A phenylalanine sits among the leucines of a helical surface, with glutamines and charged residues to either side. That surface belongs to our target, a DUF484 family protein from Thaumasiovibrio, and our binder is a helical miniprotein of 72 residues. The structures and effects I describe are predictions from a structural model, plausible but untested by experiment.

Here is the target: MSDIEIPTDDELLIQQRAAVAAFLEYDPDFFRHYPQLVNSVQVTHEERGTVSLVDIQLTRLRSRVAELEEDITALMSQARRNETLFRQLGEVQLKLLRASNITAARHALQKMADQLSLQVTLRLFADPCPRHQLAQSEYAQTRVAQHAKQQVYLGRLARHDAQLLLDQPPELGSFAVLPINTTPAAANTPSEPMGVLVFASPDGGHFQPSMDTLFLDQMVELLGALIPKWLVEASQHDE

And here is the starting binder: MDVEREFQELIRDFDGLEALYLESMFRFSLRLLERFFRERGISPERQEAFYRILIEYFRRYADEFRREIERD

Predicted starting complex, target first:
Amino acid sequence: MSDIEIPTDDELLIQQRAAVAAFLEYDPDFFRHYPQLVNSVQVTHEERGTVSLVDIQLTRLRSRVAELEEDITALMSQARRNETLFRQLGEVQLKLLRASNITAARHALQKMADQLSLQVTLRLFADPCPRHQLAQSEYAQTRVAQHAKQQVYLGRLARHDAQLLLDQPPELGSFAVLPINTTPAAANTPSEPMGVLVFASPDGGHFQPSMDTLFLDQMVELLGALIPKWLVEASQHDE
Amino acid sequence: MDVEREFQELIRDFDGLEALYLESMFRFSLRLLERFFRERGISPERQEAFYRILIEYFRRYADEFRREIERD
């Protein structure tokens, strides 16, 4: 009997608060049964003193809505800026995928280049069309091949390098020269290219060394996967 | 979320060249989206919503592509 401890008034209050906290965590519907209590419960707010719990939740919800609206607006702005590039890449890549041979692929590339006011040529070292064949030894001696180290070249070209790559290169133009490989660059394996894809613009500032090449890189990667199949098919039919 | 795993699951029924096409378009879009994250400073917590939007877009894109090749 004397070993029984009787809680003080302060100890009872602490026990009551813990019980209330536990019950509120247990029953998420508690305030549905006591709707008037929701408006009378107050908490201390560091900026506004004492405010209702509902006001705090409303402020938090409004902040989250504003963040979501800002994210949606930024996403829509990004999507509008990139929509044209995505559509153009999809159209040309689908035509390349459906091309039955290298000649059809060249037509698809030519149509895309025409829409962009660019010159384009696809030159392979083992090209079945002699007009488009590029001598690998001549290419290897160009500043493009030596400077780019099998990566994309962007900029101006010396006259005879441009004339090697294109029939009628623009005189004061700019160029993109893309080596075509079967192995992705991330494979970390050096490989010899099968040829090059060349774009030229009469605007000497169109292809700048600092420009984004993501569009061109993706297109060339697809070409690298497709060209071996077309070359095998051409050798079998040309017997 | 592992967005590349979700995409691979989405295209698992496509043939090699058709899968390559869809992977090329996805990689292009993913690289653009990740550039957007860097330029705008999108937090990793908020990036999740954008990745879900990308996957949902490519689910529809792959379905439209499947219908096109089935007509041919």

That phenylalanine is the target's Phe86, and the binder surrounds it with Met25 and Phe28 from its second helix and Tyr57, Phe58 and Tyr61 from its third. Each trial makes two substitutions in the working design, the best binder so far.

We begin with phenylalanine 28 to tyrosine and tyrosine 61 to isoleucine. My read is a probable large loss of affinity. The binder's Phe28 lies against the target's Leu85, Phe86, Leu89, Leu214, Phe215 and Gln218, and the variant has no reliable pose. A hydroxyl may suit that greasy pocket poorly, but we have also removed the ring at 61 that touches Phe86.

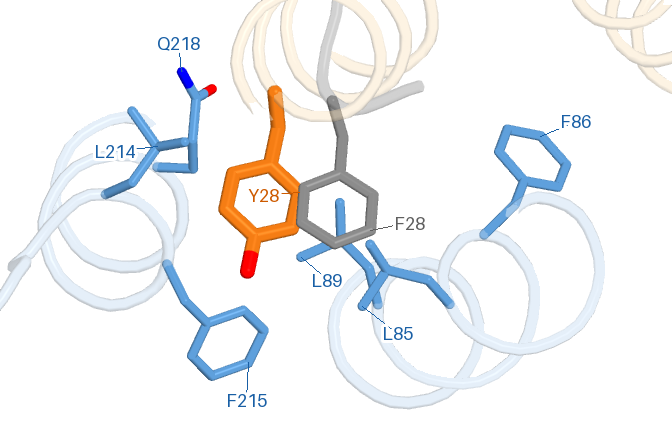
Phenylalanine 28 to tyrosine near the target's Phe86, Leu89 and Leu214, with the old side chain gray, the new one orange and target residues blue. Dashes in these pictures mark polar contacts in a single prediction; a bond that most other predictions lack is treated as absent in the text.

Next come phenylalanine 28 to tryptophan and tyrosine 61 to alanine. This variant is predicted to bind far less strongly than the working design, and the model cannot place it confidently. Tryptophan could crowd the pocket, while alanine could leave Phe86 partly uncovered.

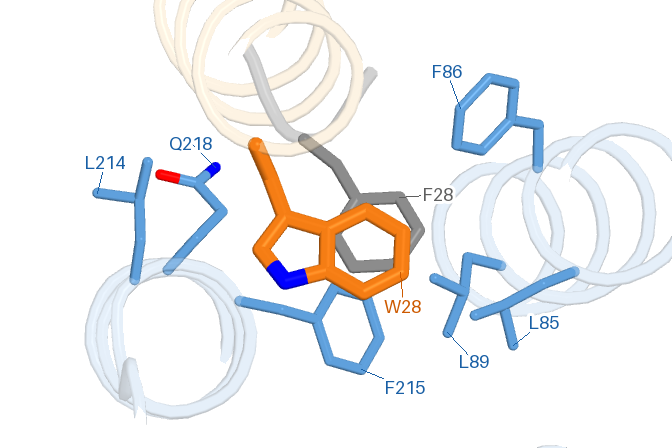
Phenylalanine 28 to tryptophan, with the target's Leu85, Phe86, Leu89 and Phe215.

Now take isoleucine 42 to leucine and isoleucine 53 to methionine. The pair leaves predicted binding about where it is. Loop residue 42 only grazes the target's Asp71 before and after, and Met53 just reaches Leu75. The binder's Arg40 and Arg46 gain salt bridges to Glu70 and Glu67, respectively, without evident benefit, so we keep the starting design.

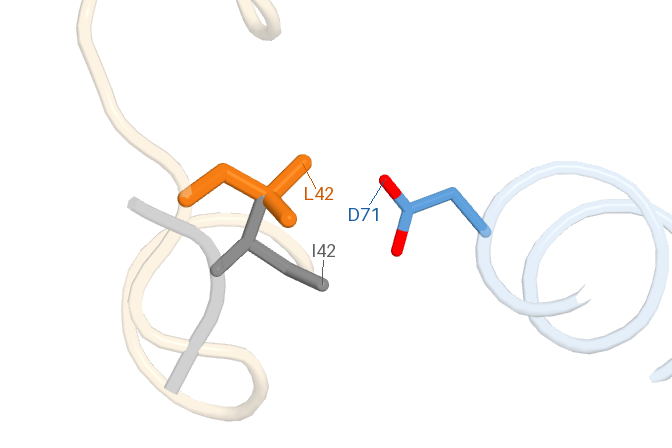
Isoleucine 42 to leucine, beside the target's Asp71.

With phenylalanine 28 to tryptophan and leucine 32 to glutamine, the modelled complex seems far more loosely bound. No dependable pose emerges. Tryptophan again enlarges the ring, and glutamine puts a polar group where Leu32 rests on the target's Asn82 and Leu214. Either could be responsible.

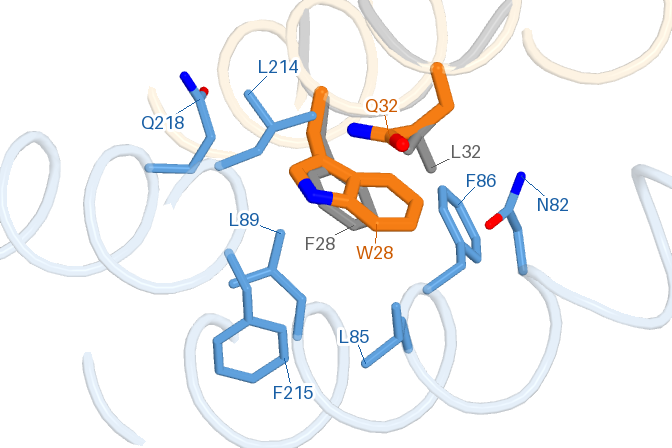
Phenylalanine 28 to tryptophan and leucine 32 to glutamine, laid onto the earlier pose near the target's Asn82, Phe86 and Leu214.

What about serine 24 to arginine with methionine 25 to alanine? I expect a steep drop in affinity. The binder's Ser24 hydrogen-bonds to the target's Gln93 and Gln218, while Met25 covers Phe86, Leu89 and Gly90. The variant's placement is uncertain, but arginine may be too long for the first space and alanine too short for the second.

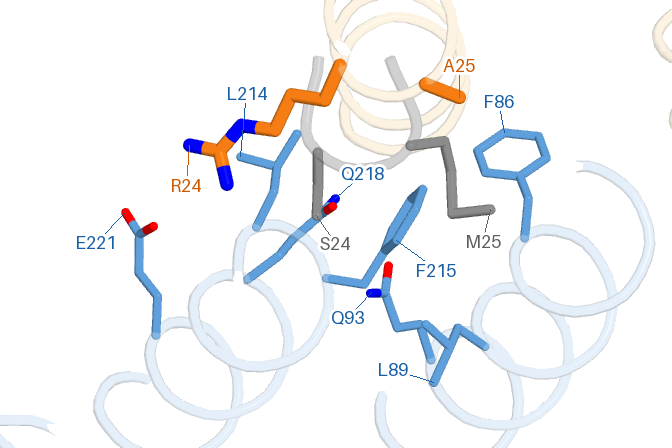
Serine 24 to arginine and methionine 25 to alanine, with the target's Phe86, Leu89, Gln93 and Gln218.

We turn to tyrosine 21 to tryptophan and arginine 31 to methionine. Computed binding is much weaker, with no trustworthy pose. The binder's Tyr21 lies along the target's Gln93, Leu94 and Leu97 and hydrogen-bonds to the backbone of Gly90, an arrangement tryptophan may not reproduce. Methionine, meanwhile, removes the charge from a side chain resting on Leu214.

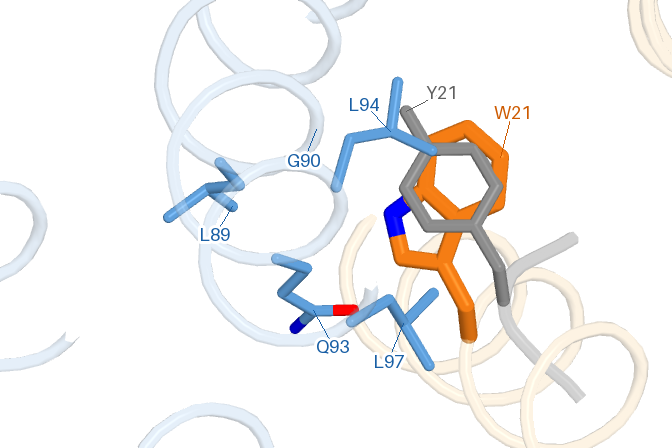
Tyrosine 21 to tryptophan, among the target's Gly90, Gln93, Leu94 and Leu97.

Changing phenylalanine 28 to methionine and isoleucine 42 to methionine greatly weakens predicted binding. The model finds no convincing arrangement. Residue 42 hardly meets the target and tolerates leucine, so I suspect position 28, where a flexible chain replaces a flat ring against Phe86. The pairing leaves that unproven.

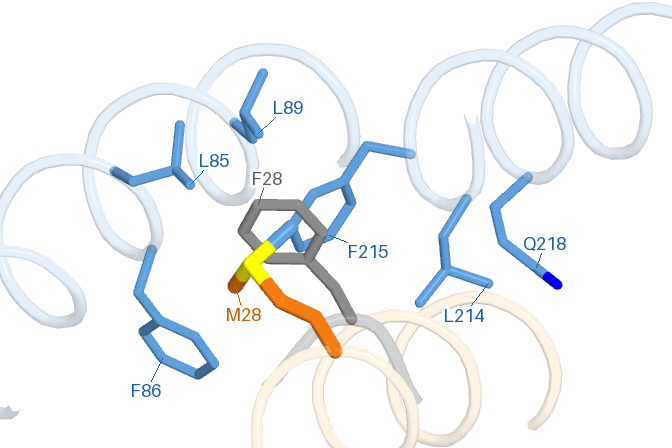
Phenylalanine 28 to methionine, with the target's Leu85, Phe86, Leu89 and Leu214.

With methionine 25 to arginine and phenylalanine 28 to glutamate, the complex looks much less stable in the model, and its pose is unresolved. Both original side chains cover the target's Phe86 and Leu89. Burying charges there would mean stripping away their water, which is probably costly.

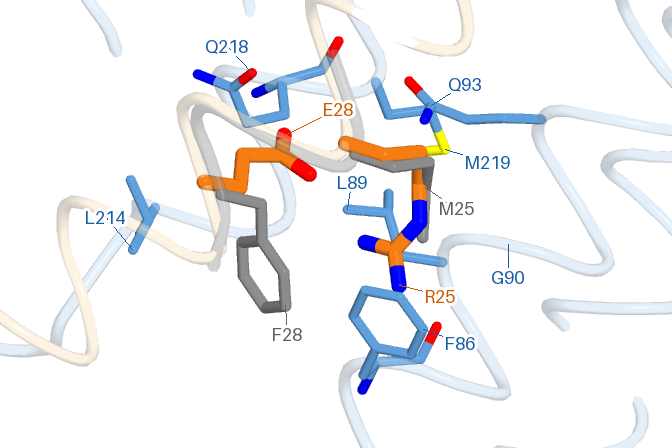
Methionine 25 to arginine and phenylalanine 28 to glutamate, laid onto the earlier pose near the target's Phe86, Leu89 and Leu214.

Consider leucine 17 to proline and serine 24 to asparagine. Here I read a probable gain in affinity. Proline keeps leucine's contact with the target's Leu226. Asn24 preserves the hydrogen bond to Gln93, and now lies against Gln218 with hydrogen bonds involving the backbone of each partner. Its amide may bridge this polar spot better than serine's shorter hydroxyl, although proline could contribute too. The binder's Phe28 loses touch with Phe215, but both substitutions enter the working design.

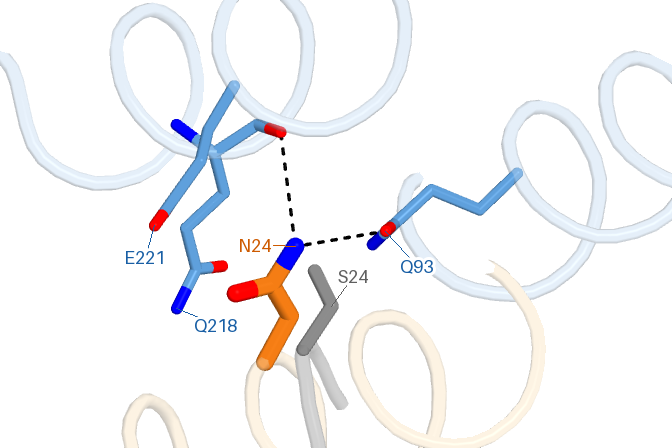
Serine 24 to asparagine, with the target's Gln93, Gln218 and Glu221.

From there we try asparagine 24 to isoleucine and leucine 32 to tyrosine. The variant is expected to bind far more weakly than the working design, and cannot be positioned with confidence. Isoleucine's side chain offers no hydrogen bonds to the target's Gln93 or Gln218, and tyrosine adds bulk where Leu32 meets Gln78 and Asn82.

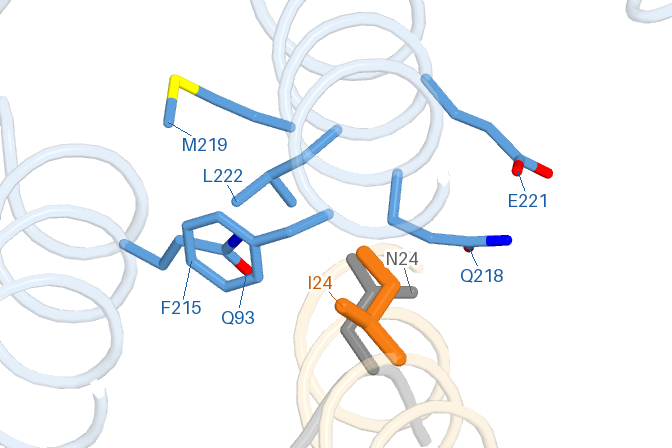
Asparagine 24 to isoleucine, near the target's Gln93, Gln218 and Leu222.

Substituting leucine 20 to phenylalanine and arginine 27 to glutamine sharply reduces predicted binding, leaving no credible pose. The binder's Leu20 fits against the target's Glu221 and Leu222, where a ring may be too large. Arg27 only brushes Gln218 in the working design, though losing its charge near Glu221 could also matter.

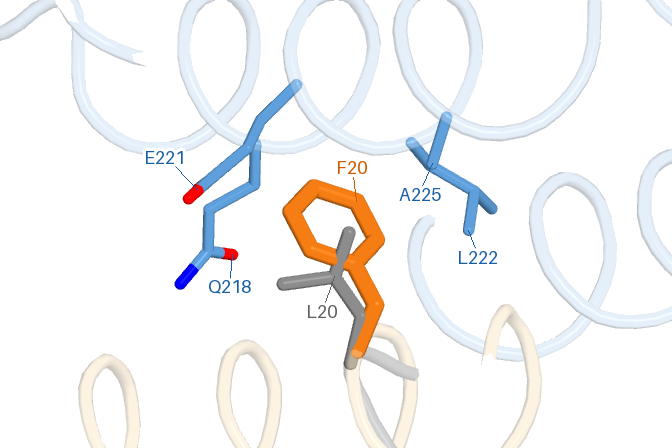
Leucine 20 to phenylalanine, laid onto the earlier pose beside the target's Glu221, Leu222 and Ala225.

With phenylalanine 58 to isoleucine and glutamate 68 to glutamine, the predicted association is far looser and its geometry uncertain. We give up both a ring against the target's Phe86 and the charge that pairs with Arg98. I cannot separate their costs.

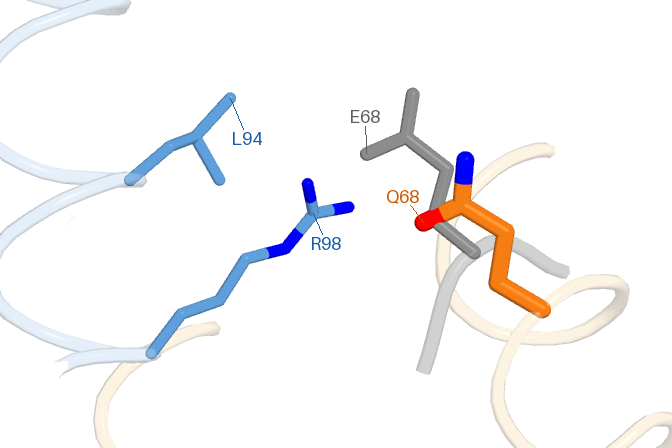
Glutamate 68 to glutamine, laid onto the earlier pose near the target's Leu94 and Arg98.

Now for glutamate 18 to methionine and phenylalanine 28 to isoleucine. My reading is a probable loss of affinity. Met18 settles on the target's Leu97, which glutamate scarcely reaches. Ile28 touches Phe86 and Gln218 but gives up Leu85, Leu89 and Leu214. The binder's Met25, Leu32 and Tyr57 also lose contact with Leu89, Asn82 and Phe86, respectively. This suggests that isoleucine underfills the pocket and loosens the packing around it, so we keep the working design.

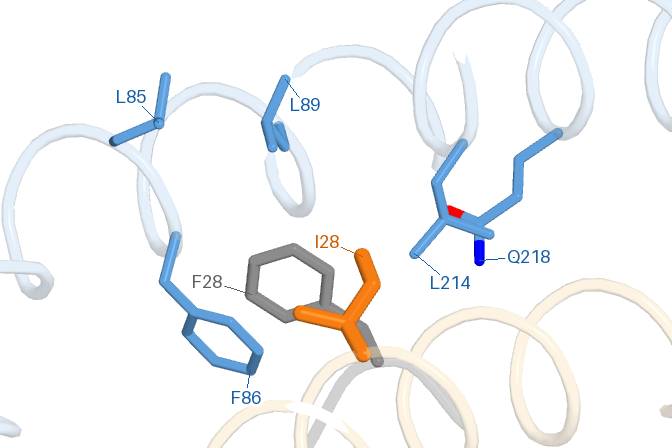
Phenylalanine 28 to isoleucine, with the target's Leu85, Phe86, Leu89, Leu214 and Gln218.

We move to leucine 20 to isoleucine and alanine 49 to isoleucine. This variant is predicted to bind more strongly than the working design. Ile20 retains the target's Glu221 and Leu222 and adds Thr183, while Ile49 reaches Leu68 where alanine makes no lasting contact. The binder's Pro17 gains Ala225 and Phe50 gains Ile72, though Tyr57 leaves Phe86. Better filling at both ends of the site may explain the gain, and we carry both substitutions forward.

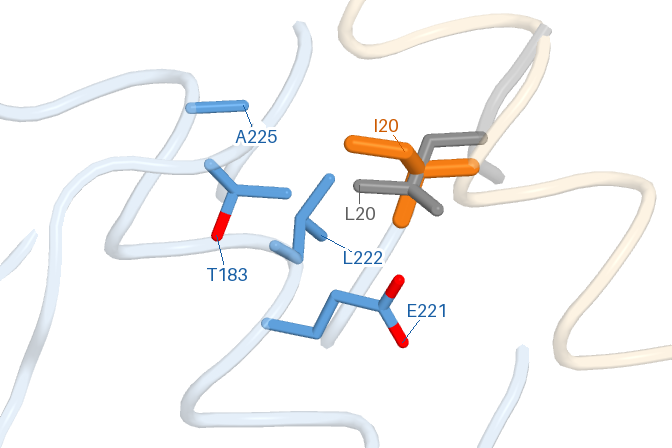
Leucine 20 to isoleucine, among the target's Thr183, Glu221, Leu222 and Ala225.

Alanine 19 to glutamine with isoleucine 42 to leucine leaves computed binding essentially unchanged. Neither residue at 19 engages the target steadily, and leucine at 42 merely skims the target's Asp71, where isoleucine rests more fully. That contact seems to matter little, and we adopt neither substitution.

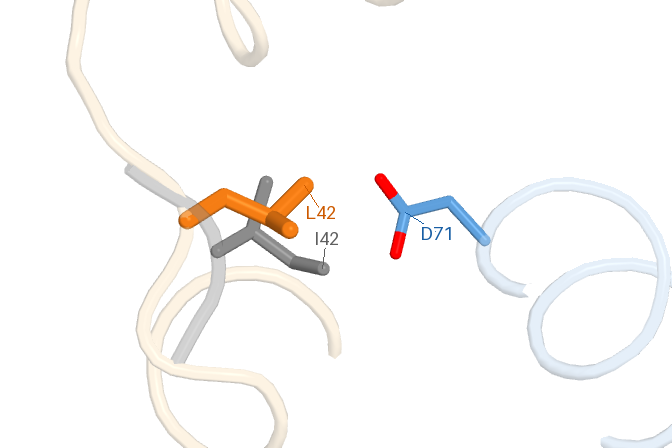
Isoleucine 42 to leucine, next to the target's Asp71.

With aspartate 13 to glycine and isoleucine 53 to methionine, the modelled complex seems about as tightly bound as before. Neither position holds a consistent contact with the target in either version, which may be why. The working design stands.

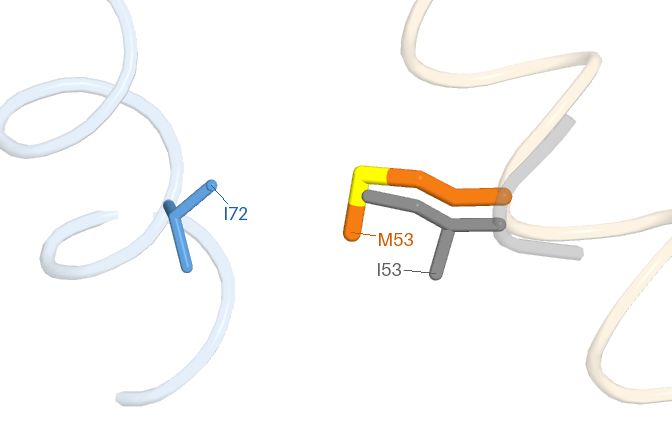
Isoleucine 53 to methionine, with the target's Ile72.

The best design overall therefore carries leucine 17 to proline, leucine 20 to isoleucine, serine 24 to asparagine and alanine 49 to isoleucine. It has a confidently modelled interface and is predicted to bind far better than the starting binder.

Here is its sequence: MDVEREFQELIRDFDGPEAIYLENMFRFSLRLLERFFRERGISPERQEIFYRILIEYFRRYADEFRREIERD

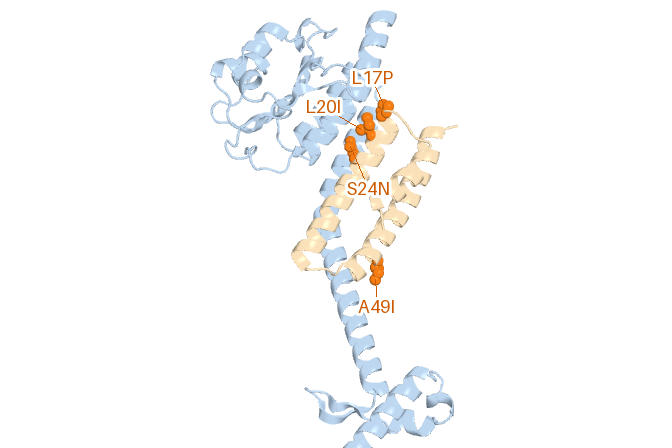
The whole final complex, with the target pale blue, the binder pale orange and side chains that differ from the start as orange spheres.

So what does this target want? Remembering that every substitution comes paired with another, the predictions favor a hydrophobic center over the target's Phe86 and Leu89, built from the binder's Phe28, Met25, Phe58 and Tyr61. Every variant that replaces Phe28 fares worse. Beside that center, they favor a compact hydrogen-bonding residue at binder position 24, with asparagine between the target's Gln93 and Gln218 in the best design.

Farther out, the predictions favor keeping the binder's Tyr21 and Phe65 on Leu94 and Leu97, and Leu32 on Asn82, with isoleucines at 20 and 49 reaching Leu222 and Leu68. Complementary charges line the rim, where the binder's Glu68 meets Arg98, Arg31 meets Asp212, and Arg40 and Arg46 meet Asp71. Binder positions 13, 19, 42 and 53 appear to offer some latitude. What the predictions disfavor is charge in the hydrophobic center, smaller side chains around Phe86, bulkier rings at 20, 21, 28 or 32, and a long or nonpolar side chain at 24.